Side-chain changes in a nanobody against TrkA

The target was TrkA from Sedimentibacter, a protein of the Trk potassium uptake system. The sequence used may represent a single domain.

Target sequence: MKILLVGGHTKLSYLAKLLKSSGHDVTIVNADKQLCEMLSDSHEVFAICGDGTKSSVLESANAAKMDAVIALTGNDASNLIICEISKKQFNIKTTLSIVNNPQNINMFKELGVDKCISAIQIFADFIEQM

Starting nanobody sequence: EVQLVESGGGLVQPGGSLRLSCAASGFSSISTAPIHWVRRAPGKGEELVARINAYFGTTYYADSVKGRFTISADISKNTAYLQMNSLRVEDTAVYYCARAIIRVDGGRPTETPHHWGQGTLVTVSS

Residues are numbered sequentially along each chain, without an antibody numbering scheme. The site on the target comprised a helix carrying Glu37, Ser40 and Asp41, a loop from His43 to Val45, a strand from Phe46 to Cys49, a neighbouring strand with Asp25 and Thr27, and another helix with Ser56, Val57 and Ser60. The nanobody's CDR1 lay by the loop, its CDR2 by Phe46, and its CDR3 reached across the strand to both helices.

All structures and changes in binding described here were computed, not measured. Each variant was made from, and compared with, the best design up to that point, called the working design.

Versus the starting nanobody, the V104L variant was predicted to be the weaker binder. Val104 in CDR3 had formed a backbone hydrogen bond with target Cys49 and rested against target Val57. The leucine variant could not be placed reliably on the target, so its contacts offered no explanation. Valine stayed.

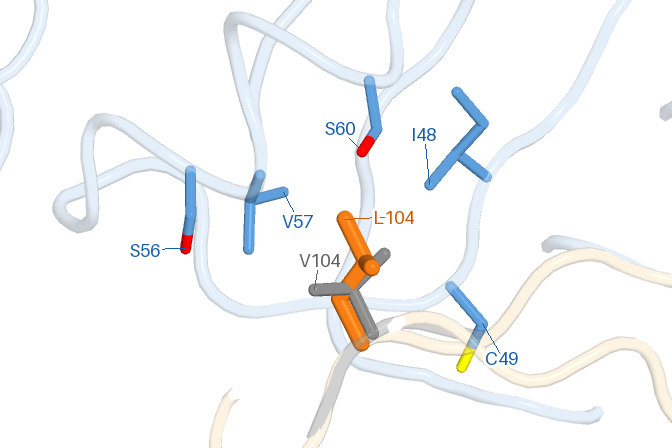
V104L beside target Cys49 and Val57, with the old side chain in gray, the new one in orange and target residues in blue. The close-ups each come from a single predicted structure, whose polar contacts are dashed; the text goes by what most predictions agree on, which may be fewer bonds.

With H114Y, the nanobody was expected to bind far better. His114 in CDR3 had touched target Glu37 and hydrogen-bonded to target Asp41. Tyrosine did both and also lay against Asp41, suggesting that its larger ring covered this acidic helix more fully without giving up the polar contact. This variant became the working design.

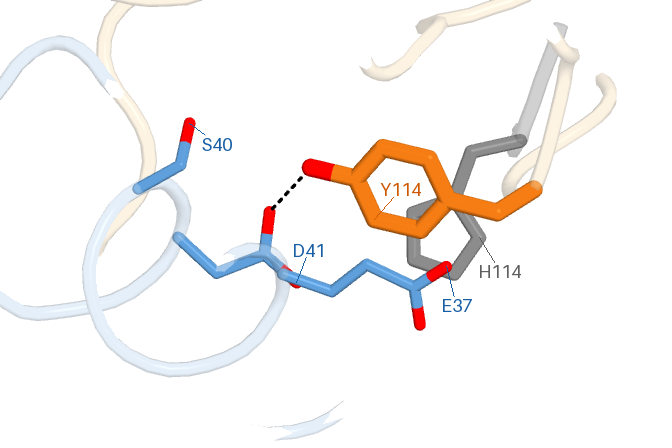
H114Y beside target Glu37, Ser40 and Asp41.

S28I+F56L pushed predicted binding downward. In CDR1, Ile28 still touched target Asp41 but lacked the backbone hydrogen bond that serine had made to it. In CDR2, Leu56 kept target Phe46 but no longer reached target Asn62, and binder Asn53 lost contact with Phe46. Either mutation could have been responsible, and neither was kept.

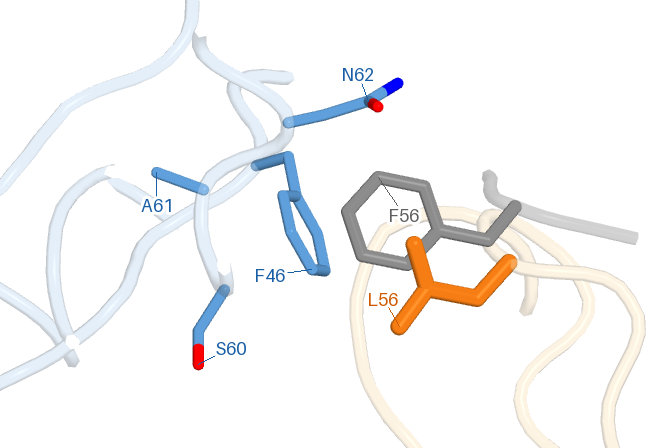
F56L beside target Phe46 and Asn62.

For binding to the target, I102F+V104I was modelled as detrimental. Both CDR3 positions retained their backbone bonds to target Cys49 and their hydrophobic partners, and Ile104 additionally reached target Ser60. Binder Phe56 shifted from target Asn62 to Ser60. These contacts did not readily explain the loss, and the pair was dropped.

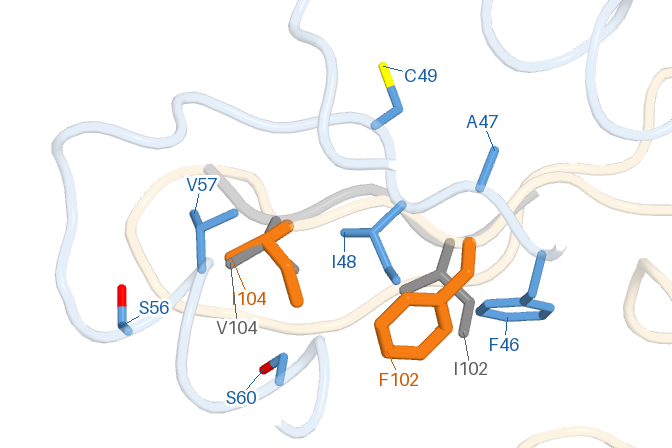
I102F+V104I beside target Phe46, Ile48, Cys49 and Val57.

Versus the working design, F27L+R103T was predicted to bind better. Leu27 in CDR1 leaned on target Asp41, whereas phenylalanine had met Ser42. Binder Ser28 gained contact with Ser42 and a hydrogen bond to the Asp41 backbone. In CDR3, Thr103 kept arginine's contact with target Cys49 while removing a positive charge that had sat near target Lys33 in the starting model. Better seating of CDR1 or less repulsion may have helped, and both mutations were carried forward.

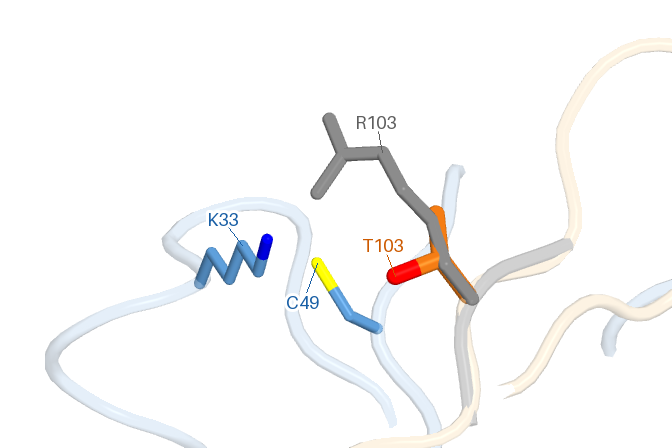
R103T beside target Lys33 and Cys49.

The computed result for S28A+F56Q was a gain. Binder Ala28 kept the backbone-to-backbone bond with target Asp41, gave up serine's side-chain hydrogen bonds, and nestled against target Ser42 and His43. Binder Gln56 stayed against target Phe46 and added a hydrogen bond to the backbone of target Ser60, something a phenylalanine side chain cannot offer. Their contributions could not be separated, and both entered the working design.

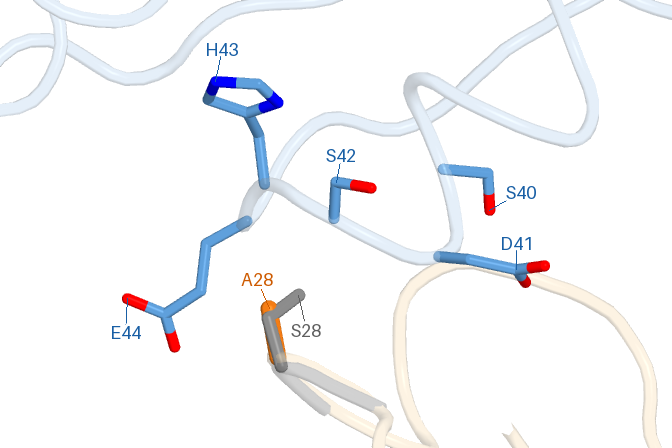
S28A beside target Asp41, Ser42, His43 and Glu44.

The L27F+A28S variant, which restored the original CDR1, was predicted to be a weaker binder than the working design. Phe27 still touched target Asp41, while Ser28 traded target Ser42 and His43 for Glu44, bonding to its backbone. Binder Thr32 lost a hydrogen bond to target Ser40, so the mutations may have unsettled the loop further along. Leu27 and Ala28 stayed.

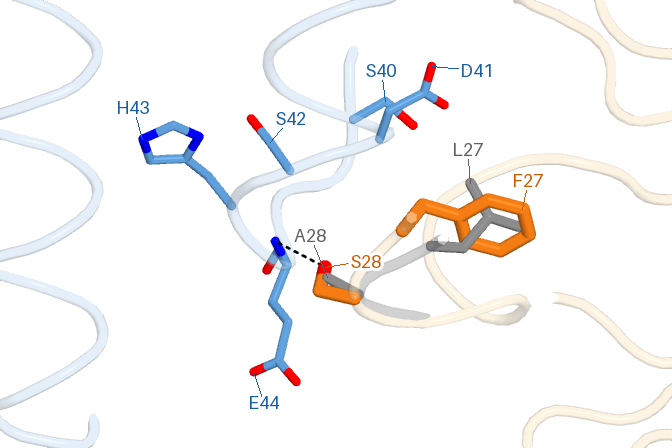
L27F+A28S beside the target stretch from Ser40 to Glu44.

With L27K+Y55W, the nanobody was expected to bind worse. Lys27 only grazed target Asp41, Ser42 and Glu44, forming no salt bridge despite the nearby acids. In CDR2, Trp55 spread over target Thr27, Phe46, Ala61 and Asn62 but lacked tyrosine's hydrogen bonds to Asp25 and Thr27, and binder Gln56 left Phe46. The broader ring apparently did not offset these losses, and neither mutation was kept.

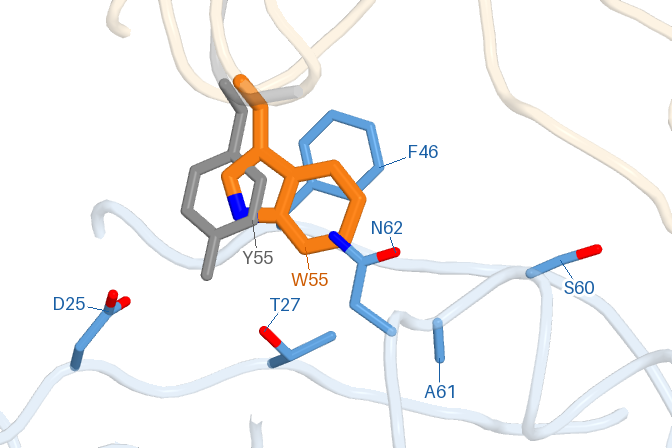
Y55W beside target Asp25, Thr27, Phe46 and Asn62.

P109A moved modelled binding downward. Pro109 in CDR3 had only brushed target Ser60, and alanine made no lasting contact. Changes appeared as far away as CDR1, where Leu27 lost target Asp41 and Thr32 lost a hydrogen bond to target Ser40. Because proline restricts the backbone, it may have served by shaping CDR3, and it was retained.

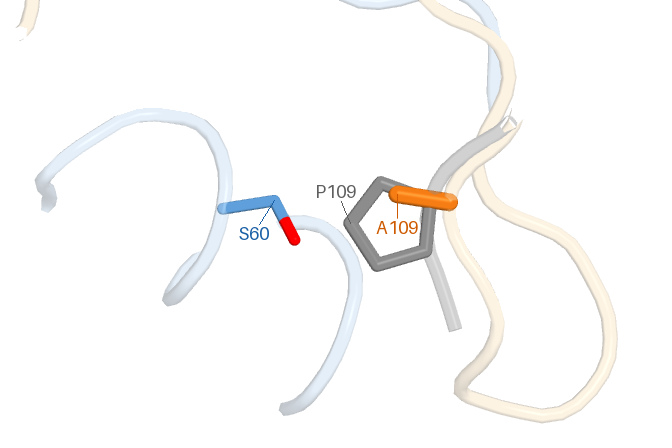
P109A beside target Ser60.

I101Y+I102M was computed to be strongly detrimental to binding. In CDR3, Tyr101 kept target Lys33 and Glu37 but lost Cys36. Met102 kept target Phe46 and the backbone bond to Cys49 but lost Ile48, and CDR1 contacts also slipped. The compact, branched isoleucines probably fitted this hydrophobic surface between helix and strand more closely, and both stayed.

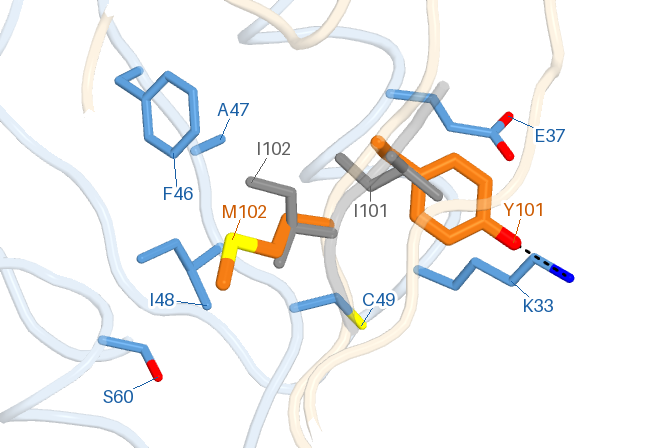
I101Y+I102M beside target Lys33, Glu37, Phe46 and Ile48.

Versus the working design, T32N+R99Y was predicted to bind far worse. Thr32 in CDR1 and Arg99 in CDR3 had both hydrogen-bonded to the side chain and backbone of target Ser40, and arginine had formed a salt bridge with target Asp41. Asn32 retained only contact with target Val45, while Tyr99 scarcely met the helix. Dismantling this polar network was the likely cost, and the variant was set aside.

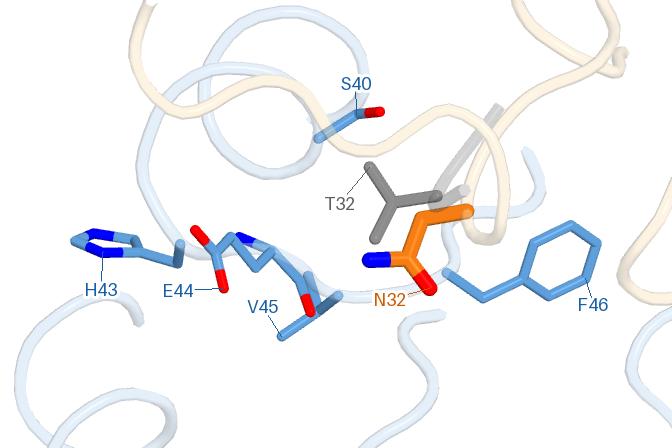
T32N beside target Ser40, Glu44 and Val45.

The prediction for A28S+Y114H was a large loss. Binder Ser28 bonded to the target Asp41 backbone through its side chain, but alanine's main-chain bond and its contacts with Ser42 and His43 disappeared. Binder His114 still hydrogen-bonded to Asp41 without lying against it. Given the earlier result for H114Y alone, losing tyrosine probably explained much of the drop. Neither reversal was kept.

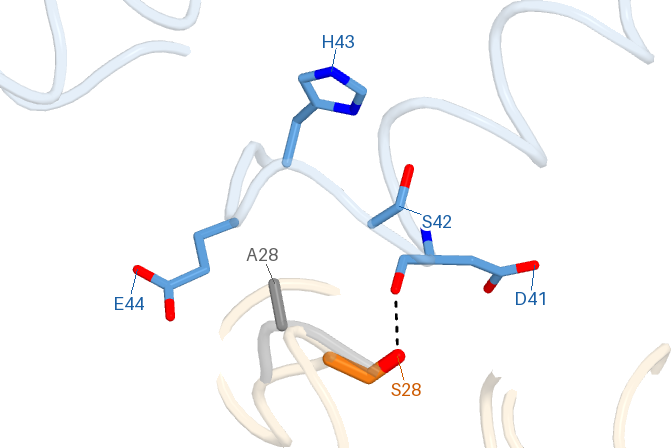
A28S beside target Asp41, Ser42 and His43.

The R99K+V104W variant was modelled as about as good a binder as the working design. Lys99 reproduced arginine's bonds to target Ser40 and its salt bridge with Asp41. Trp104 kept target Cys49 and Val57, reached Ser56 and hydrogen-bonded to Ser60. Meanwhile, binder Thr32 exchanged its bonds to Ser40 for one to the target Val45 backbone. Gains and losses may have cancelled, and the room for tryptophan argued against bulk alone explaining V104L. The working design was unchanged.

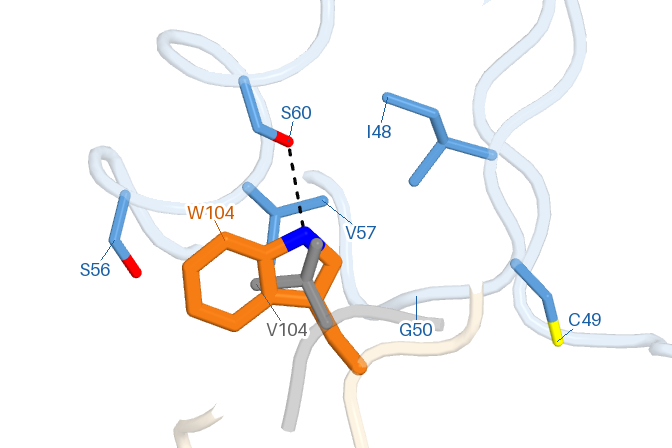
V104W beside target Cys49, Ser56, Val57 and Ser60.

With I102S+Y114R, the nanobody was expected to bind far worse. Ser102 preserved the backbone bond to target Cys49, but its small polar side chain no longer met Phe46 or Ile48. Arg114 formed salt bridges with target Glu37 and Asp41, while binder Leu27 and Ala28 lost their hold on Asp41. The new charge pairs apparently could not replace the lost close fit, and the variant was dropped.

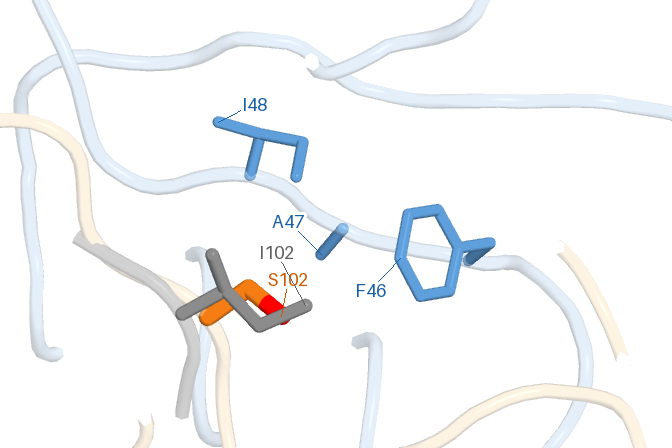
I102S beside target Phe46, Ala47 and Ile48.

G107Y+P109T left predicted binding about where it was. In CDR3, Gly107 had only skimmed target Ser56, and tyrosine found no steady partner. Thr109 brushed target Ser60 as proline had, and the backbone of binder Gly106 gained a hydrogen bond to Ser56. Proline was thus replaceable in this pairing, perhaps because branched threonine supported the loop better than alanine. The mutations were not adopted.

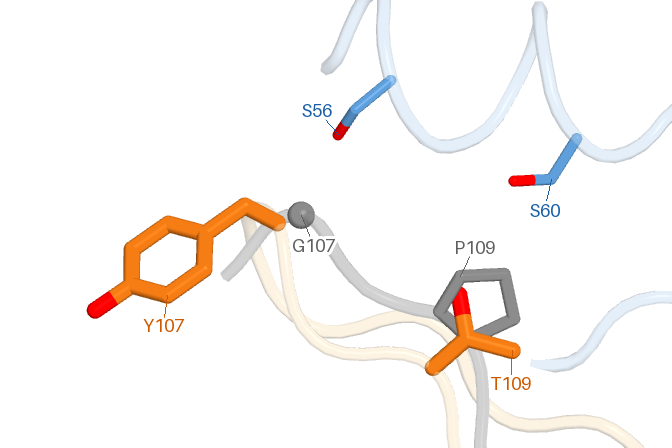
G107Y+P109T beside target Ser56 and Ser60.

For binding to the target, Y55H+Q56R was predicted to be detrimental. In CDR2, His55 stayed against target Phe46 but lost the hydrogen bonds to Asp25 and Thr27, plausibly because it was too short. Arg56 kept the bond to the target Ser60 backbone but left Phe46. As with Y55W, removing tyrosine's hydroxyl accompanied a loss, though neither variant isolated it. Tyr55 and Gln56 stayed.

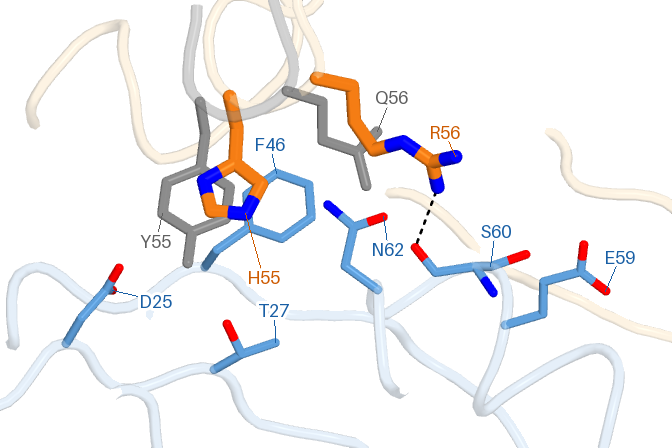
Y55H+Q56R beside target Asp25, Thr27, Phe46 and Ser60.

Versus the working design, T32Y+Y114R was computed to bind far worse. Binder Tyr32 lay across target Ser40 and Glu44 to Phe46 but made none of threonine's hydrogen bonds. Binder Arg114 formed a salt bridge with target Glu37 and lost Asp41, while binder Arg99 lost its bond to the Ser40 side chain. The bulky ring may have crowded the polar network there, and neither mutation was kept.

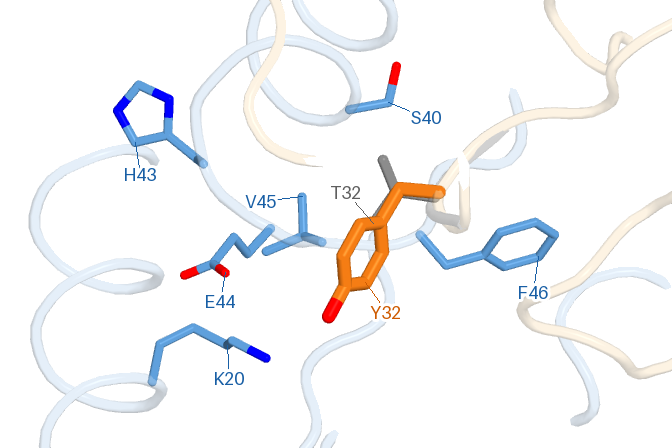
T32Y beside target Ser40, Glu44, Val45 and Phe46.

The modelled result for L27F+T32S was a large loss. Binder Phe27 hardly reached target Asp41. Binder Ser32 kept part of the hydrogen bonding to target Ser40 but lost the bond between their side chains, along with contact to Glu44 and Val45. Threonine's methyl group may have both filled space and oriented its hydroxyl, although L27F could have shared the blame. The variant was set aside.

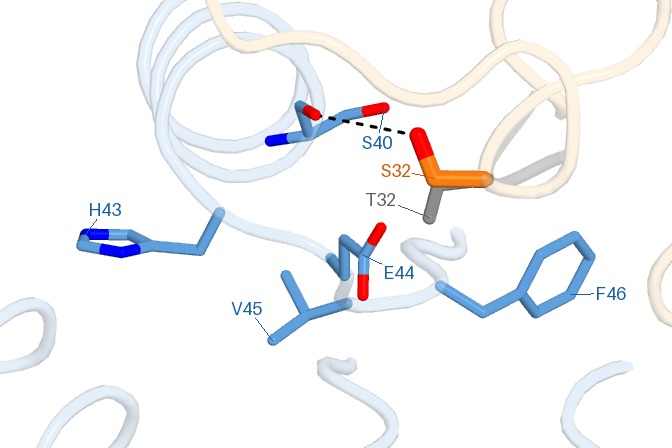
T32S beside target Ser40, Glu44 and Val45.

The best design overall carried F27L+S28A+F56Q+R103T+H114Y. It was predicted to bind far better than the starting nanobody, and its interface was modelled with confidence.

Final nanobody sequence: EVQLVESGGGLVQPGGSLRLSCAASGLASISTAPIHWVRRAPGKGEELVARINAYQGTTYYADSVKGRFTISADISKNTAYLQMNSLRVEDTAVYYCARAIITVDGGRPTETPYHWGQGTLVTVSS

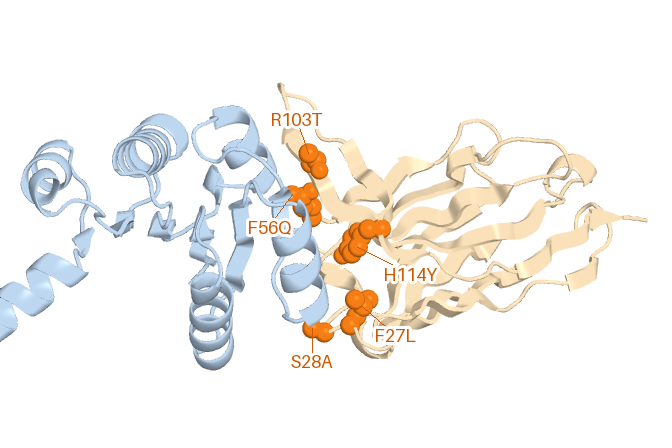
The final complex, with the target in pale blue, the nanobody in pale orange and side chains that differ from the start as orange spheres.

The predictions favored a binder that surrounded target Ser40 and Asp41 with both hydrogen bonds and close-fitting side chains. On the nanobody, that meant tyrosine at 114, the clearest individual gain, together with threonine at 32, a positive side chain at 99, and leucine and alanine at 27 and 28. Along the target strand, they favored backbone pairing with Cys49 from binder positions 102 and 104, supported by branched hydrophobic residues at 101 and 102, neutral threonine at 103 and valine at 104, where tryptophan was tolerated alongside R99K. Around target Phe46, they favored side chains that could touch the ring and also hydrogen-bond nearby, as binder Tyr55 and Gln56 did.

With the caution that most mutations came in pairs, the predictions argued against replacing binder Thr32, Tyr55 or Ile102, against leucine at 104 or alanine at 109, and against adding positive charge at 27 or 114 simply because the target surface was acidic.